The starting design was a 93-residue minibinder that laid its strands and loops across helices and loops of cytochrome C from Alphaproteobacteria. All structures and changes in binding described here were computed, not observed in experiments.

Target sequence: MTAVERGAYLVTLGGCADCHTPGHFLGRPDATRHLGGSDVGFEIPSLGVFYGPNITPDDDTGIGSWSEAEIVTALQTGFRPDGRGLAPVMPWRAFAQLTPEDARAIAAYLKHVPAVKNKVPGPLGPGEQAPAFVMRIVPPTAPP

Starting binder sequence: MISEKVAKLISKVLSKKYGLSYDELLSKIEEKRDKSVINIGLEDEIVYDSLGENVPIVAIVSFEDEYIVGVRRKDGNPVLKIRPDDEVEDLVN

In silico complex, binder last:
């Protein structure tokens, strides 16, 4: 099994497409934009709204300009190359448990997926209006 | 994976550039130097995320001859790329 093939398997097992592919949270993932960024954001109270970014190798809207080392760093530590931290809903703490070989396999795969040109919104601060669907955690009796 | 030389280099840079404790950094790096990813909490630099979880102040990723070092500060999360032969003076500005 090549690193890219292993990475593809790990990306599937890890559920990366759930948060990084349009349509997943609406029940119909868009295979033509696989890993190309989410169209449903997570609203975290007091912090804002976070859409899963485009993790395809598109240079402008994805991670094409990132090295494999930088991808591993974000995946396992939450540090992006630009110094902006990952949103708390991205489970880098769990991914920190990957072996070096498996983390590198994921990075290799992400460099080989078809590039998708898609700029996801945000992150959005409190009070900013979200331009797409938002997933909110609400109390059991929250008003409409 | 991190040599003693590199552990000291990283610890010196982070101490001089960000005011972090050299001795605590070096000790925690040495404890985990065989790992390719090191996440470090420091006793006097506790940071919590918006969900109340304690997050590491320093992260070090070893990738071949390159070390990616992230530091969580209140005004940003700087990321340094350090090679074993870099000079402390060049990395701290």
């Amino acid at each position: 099994m090549t690193a890219v093939e292993r990475g593809a398997y790990l990306v599937t097992l890890g559920g990366c497409a759930d948060c990084h592919t349009p349509g997943h949270f609406l029940g119909r993932p868009d295979a033509t934009r696989h890993l190309g960024g989410s169209d449903v954001g997570f609203e975290i109270p007091s912090l804002g709204v976070f859409y899963g970014p485009n993790i395809t190798p598109d240079d402008d809207t994805g991670i094409g300009s990132w090295s494999e080392a930088e991808i591993v760093t974000a995946l396992q530590t939450g540090f992006r190359p630009d110094g902006r931290g990952l949103a708390p809903v991205m489970p880098w703490r769990a991914f920190a448990q990957l072996t070096p070989e498996d983390a590198r396999a994921i990075a290799a795969y992400l460099k080989h997926v078809p590039a998708v040109k898609n700029k996801v919104p945000g992150p959005l601060g409190p009070g900013e209006q979200a331009p797409a669907f938002v997933m909110r955690i609400v109390p059991p009796t929250a008003p409409p | 994976m991190i040599s003693e030389k590199v552990a000291k280099l990283i610890s010196k840079v982070l101490s001089k550039k960000y005011g972090l404790s050299y001795d605590e950094l070096l000790s925690k790096i040495e404890e985990k130097r065989d790992k390719s990813v090191i996440n470090i909490g420091l006793e006097d630099e506790i940071v919590y995320d918006s969900l109340g979880e304690n997050v590491p102040i320093v992260a070090i990723v070893s990738f071949e001859d390159e070390y990616i070092v992230g530091v969580r500060r209140k005004d940003g999360n700087p990321v340094l790329k350090i090679r074993p032969d870099d000079e402390v003076e060049d990395l701290v500005n």

Binder V61, F63 and I68 covered the target helix running from E68 to T73, while A59, R72, N77 and V79 gathered around target F79. Salt bridges joined binder D49 to target R93 and binder K81 to target E70. This design was the first parent sequence, the base for substitutions until a variant outperformed it.

In step 1, F63N+I68T+P78D had a strongly negative predicted effect. Binder F63 had rested on target E68, A69 and R104, and I68 on A69, E70 and T73. Smaller, polar replacements probably covered this surface poorly, though the variant could not be placed reliably enough to read new contacts.

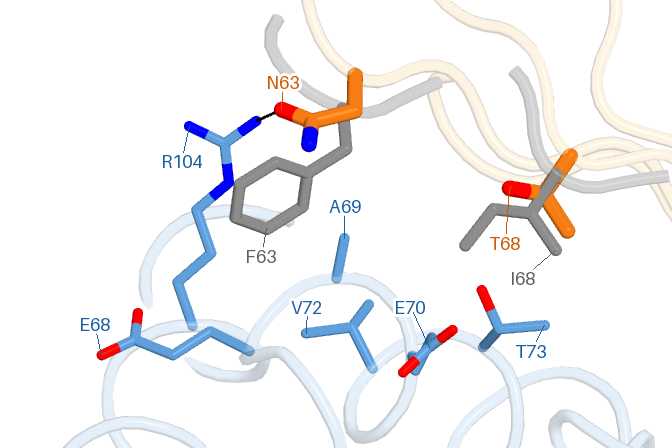
F63N+I68T near target E68, A69, T73 and R104, with old side chains gray, new ones orange and target residues blue. The close-ups each come from a single predicted structure, whose polar contacts are dashed; the text goes by what most predictions agree on, which may be fewer bonds.

V37A+D49Q+R72A, in step 2, was predicted to bind much worse, with no dependable placement. It removed the charge paired with target R93, shortened the side chain against target Q76, and took away the arginine that lay on target F79 and hydrogen-bonded to the T77 backbone. Any of these could have mattered.

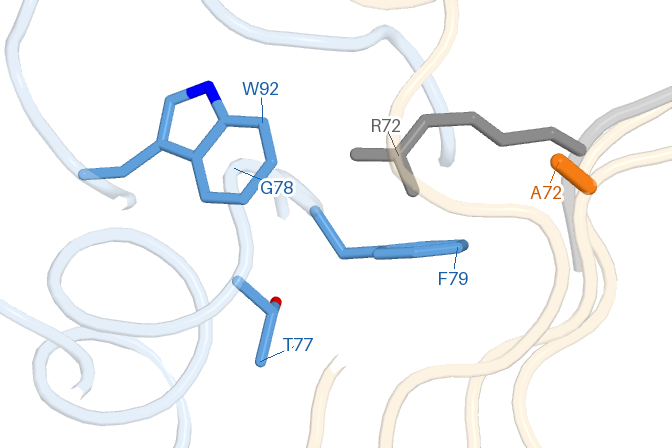
R72A beside target T77, F79 and W92.

Step 3 tried V37Y+I57L+S62M+N77I, and predicted binding was far worse. Binder loop residue N77 had packed on target F79 and G83 and hydrogen-bonded to the G83 backbone. An isoleucine side chain cannot make such a bond, although the variant's uncertain position left this explanation open.

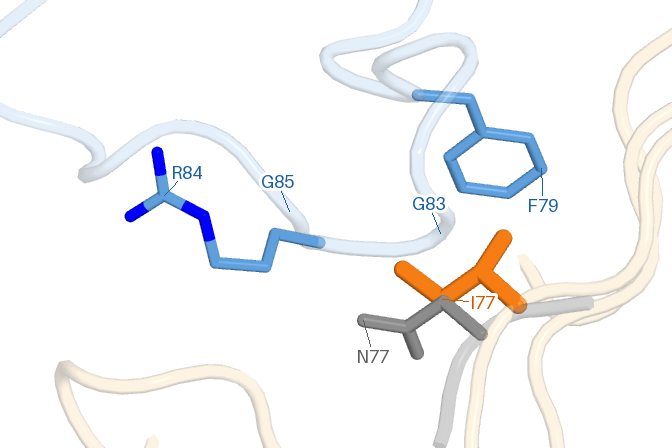
N77I beside target F79 and G83.

For S36I+S50L+I57M+F63D in step 4, the predicted effect was heavily negative, and no clear binding mode emerged. Binder S36 and S50, which had touched target P100 and L47, became bulkier. Aspartate at 63 may also have been repelled by target E68.

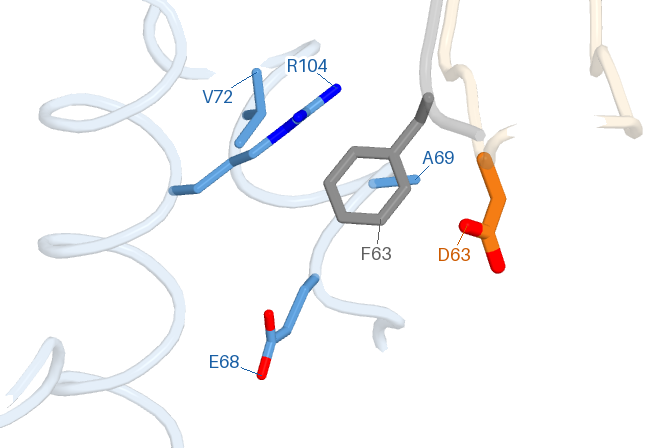
F63D, overlaid on the parent's pose, near target E68, A69 and R104.

Step 5, D49Y+F63I+G70F+V79F, was predicted to bind far worse and had no reliable pose. Binder position 63 stayed hydrophobic but lost its flat ring, and the salt bridge to target R93 became impossible. The new phenylalanines may have crowded the area around target F79.

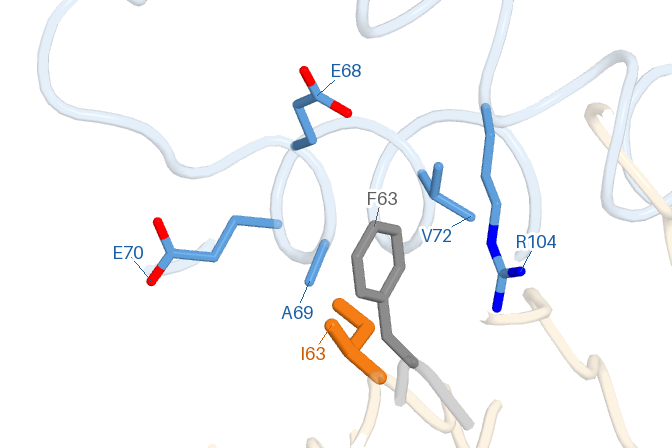
F63I, overlaid on the parent's pose, near target E68, A69 and R104.

S3T+N54K+A59V brought a large negative predicted effect in step 6, leaving the binder's position unresolved. Binder A59, on the second strand, had sat against target T77 and F79, perhaps without room for a branched side chain. Binder position 54 had grazed target R93, where lysine would bring like charges together.

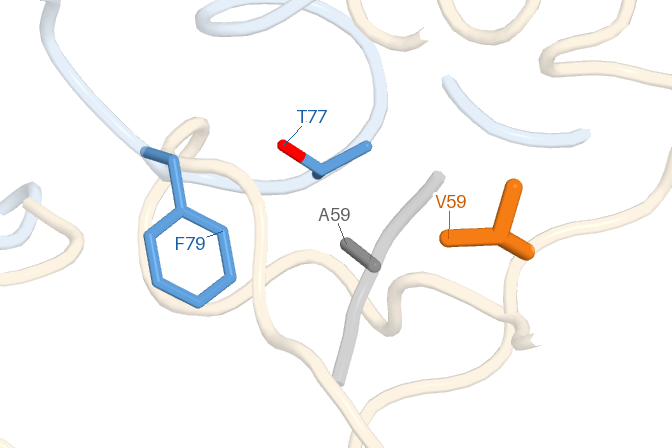
A59V, overlaid on the parent's pose, beside target T77 and F79.

In step 7, S36L+L51V+I68S+N77S was predicted to bind much worse. Shorter side chains replaced binder L51 at target P88, I68 at the helix and N77 at target G83. Reduced reach was a plausible cause, but the model settled on no arrangement that could confirm it.

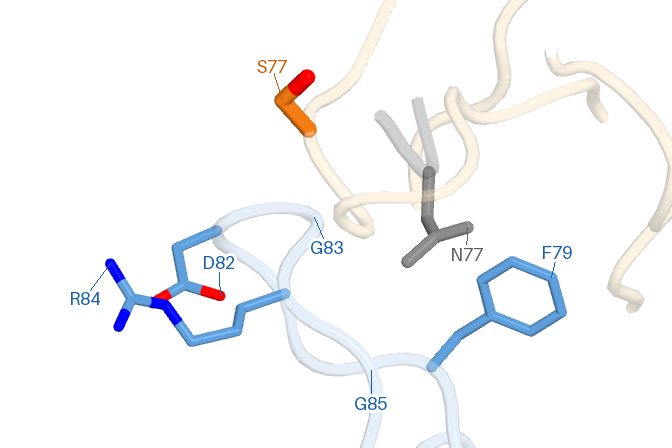
N77S, overlaid on the parent's pose, near target F79 and G83.

The predicted effect of V55Q+F63Q+N77I in step 8 was also sharply negative, with the placement in doubt. Binder V55 had only brushed target R93, so losing the ring at 63 or the amide at 77 seemed the likelier cause. The starting design remained the parent sequence.

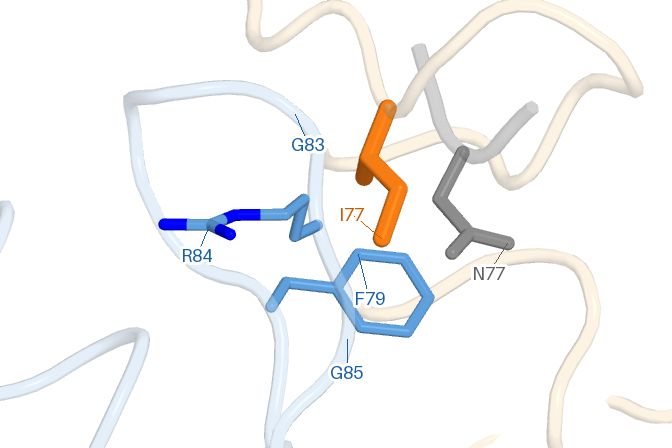
N77I near target F79, G83 and R84.

With N39F+E43P+S50P in step 9, the predicted effect was positive. On the binder's first strand, N39 had only skimmed target Q76, T77, W92 and A96, whereas F39 packed against T77, W92 and A96. An aromatic ring suits such a largely nonpolar patch, though its contribution was not isolated. Binder P43 made no lasting target contact, and P50 touched target L47 more lightly than serine had. Binder F63 gained contact with target V72, while R72 lost its hydrogen bond to the target T77 backbone. This variant became the parent sequence.

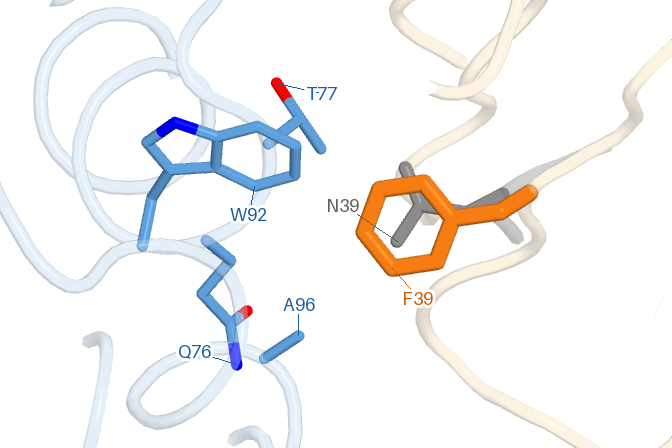
N39F beside target Q76, T77, W92 and A96.

Step 10 introduced Y18F+F39H+P50E+V79R, which was predicted to bind far worse and could not be positioned with confidence. Histidine offered target W92 a smaller, more polar ring. Arginine put a long, charged side chain where binder V79 had packed on target F79. Both plausibly weakened nonpolar packing.

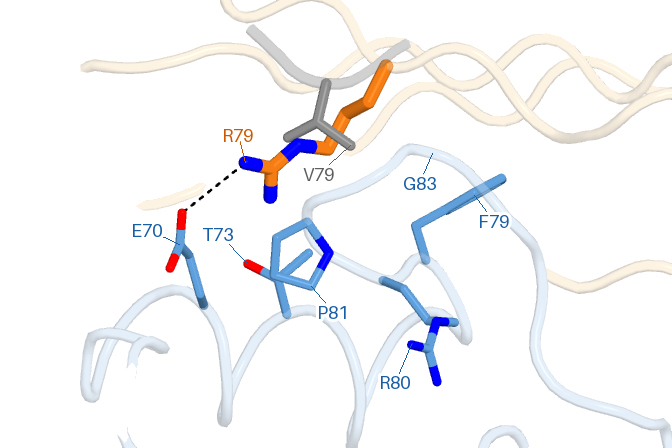
V79R near target F79, R80 and G83.

For S36Y+L51I+G70V+N77W in step 11, the predicted effect was strongly negative. Large rings replaced binder S36 at target P100 and N77 at target G83, and valine replaced a glycine at the edge of target F79. Crowding was possible, but no trustworthy pose was available to show it.

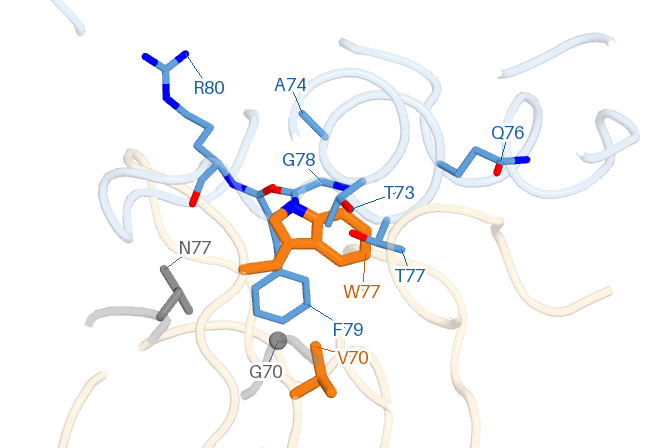
N77W+G70V, overlaid on the parent's pose, near target T77 and F79.

S36P+N54G+K81E, in step 12, was predicted to bind much worse, again without a settled placement. Charge reversal on the binder's fourth strand would turn the salt bridge with target E70 into repulsion. Proline might also have reshaped the binder loop touching target P100.

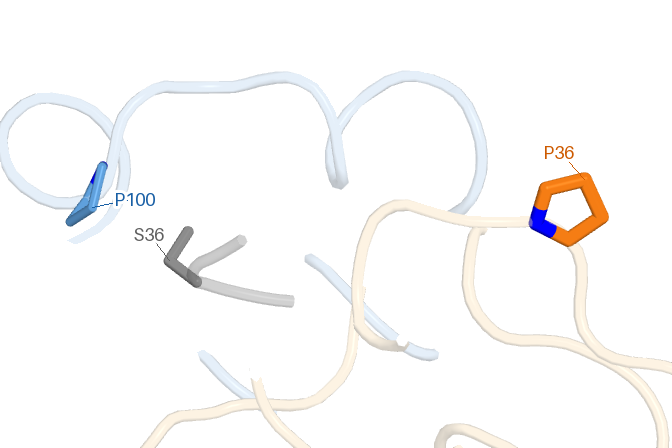
S36P, overlaid on the parent's pose, beside target P100.

Step 13 combined I57F+I68A+K81M, with a large negative predicted effect and an ambiguous pose. Methionine kept much of the length of binder K81 but had no charge for target E70. Alanine left little of the side chain that had covered target T73. The two losses could not be separated.

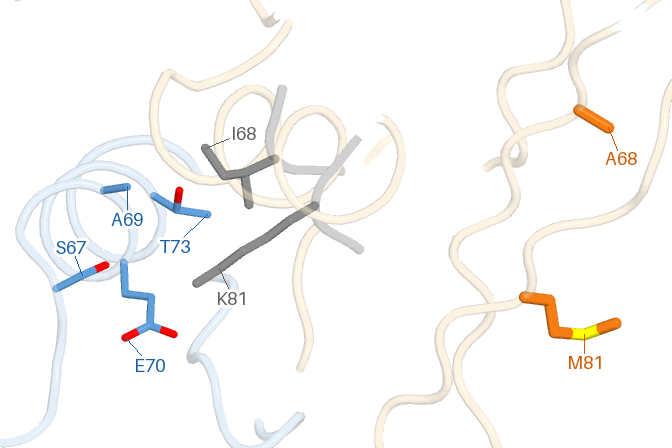
K81M+I68A, overlaid on the parent's pose, near target E70 and T73.

In step 14, V37T+V61Q+V79P was predicted to bind worse. Binder V61 had packed on target T73, while Q61 hydrogen-bonded to T73 and Q76 and packed on T77. Binder position 37 switched from target Q76 to A96, P79 kept the contact with target F79, and R72 reached target W92. However, binder S36 lost target P100, and F63 lost target E68 and R104. The new hydrogen bonds apparently did not repay the lost packing, and the step 9 design remained the parent sequence.

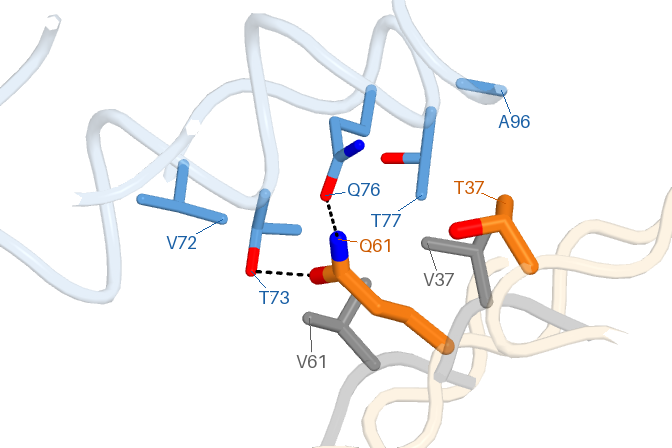
V61Q+V37T near target T73, Q76, T77 and A96.

N54I+I57P+S62V+F63Y, in step 15, was predicted to bind better. Binder Y63 kept the phenylalanine's packing on target E68, A69, V72 and R104 and added a hydrogen bond to E68, as a hydroxyl beside a carboxylate can. Binder positions 54 and 57 gave up faint contacts, and position 62 still only grazed target R104. Binder P50 and L51 now packed on target P88, and R72 regained its bond to the target T77 backbone, so the gain could not be assigned to tyrosine alone. All four substitutions entered the parent sequence.

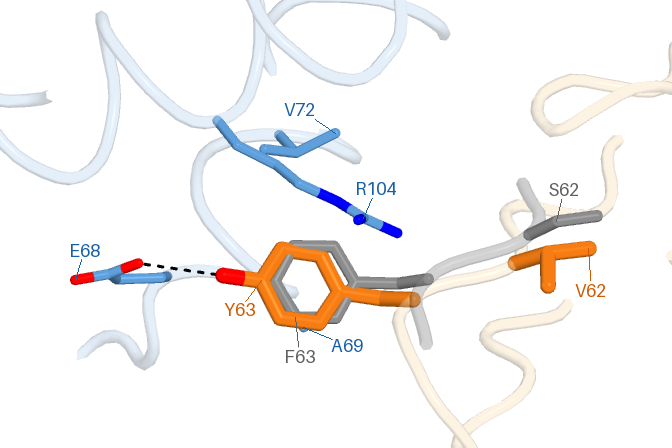
F63Y+S62V beside target E68, A69, V72 and R104.

The predicted effect of F39L+D49G+G70A in step 16 was strongly negative. Binder L39 kept target W92 but no longer packed on T77 or A96, and G49 lost the salt bridge to target R93. Binder A70 did gain packing on target F79. Elsewhere, binder Y63 lost its bond to target E68, N77 its backbone-to-backbone bond with target G83, and K81 its packing on target E70. These scattered losses suggested a shifted fit, and the parent sequence was kept.

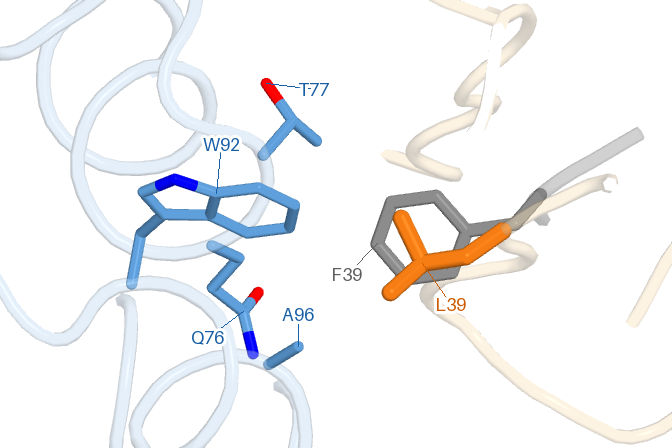
F39L beside target T77, W92 and A96.

Step 17, S11A+Y18F+P78G, had a positive predicted effect. Binder positions 11 and 18, in the first helix, had no steady target contact before or after, and position 78 only brushed target F79 in either form. Binder I68 gained packing on target E70 and V79 on target G83, while N77 lost its backbone-to-backbone bond with G83. Glycine may have let the fourth strand adjust, but the contacts did not clearly explain the result. These substitutions were retained.

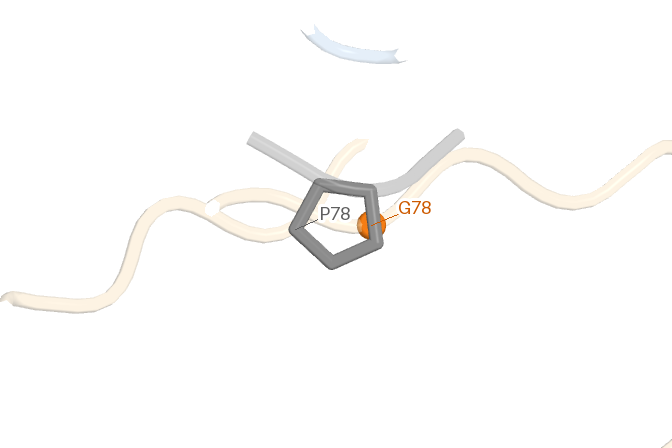
P78G, with no target residue near enough to be drawn.

The step 17 design was the best overall. Carrying the substitutions from steps 9, 15 and 17, it had a confidently modelled interface and was predicted to bind far better than the starting design.

Final binder sequence: MISEKVAKLIAKVLSKKFGLSYDELLSKIEEKRDKSVIFIGLPDEIVYDPLGEIVPPVAIVVYEDEYIVGVRRKDGNGVLKIRPDDEVEDLVN

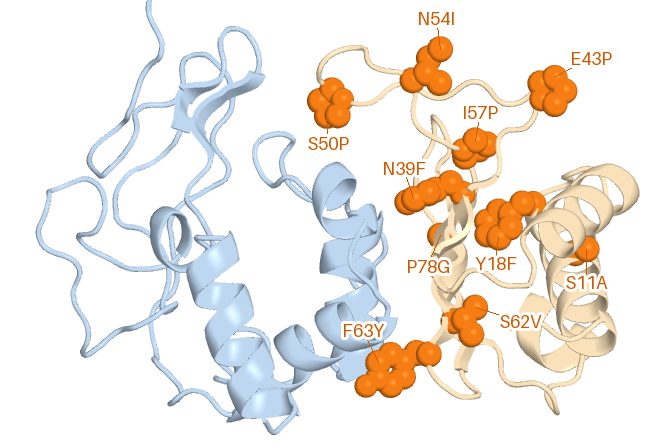
The final complex, with the target pale blue, the binder pale orange and side chains that differ from the start as orange spheres.

Because substitutions always came in groups, the preferences at single positions remained inferences. The predictions favored two aromatic anchors on the binder: phenylalanine at 39 against target T77, W92 and A96, and tyrosine at 63, packing along the helix and hydrogen-bonding to target E68. They favored aliphatic V37, V61 and I68 along target A69 to Q76, with P50 and L51 against target L47 and P88. Around target F79, the preferred binder residues were compact G70, A59 and V79, together with R72 and N77 to bond to the target backbone at T77 and G83. Binder D49 and K81 supplied opposite charges for target R93 and E70. Predicted binding suffered in variants that removed those charges, gave up either anchor's six-membered ring, shrank I68, replaced S36 or N77, or added bulk around target F79.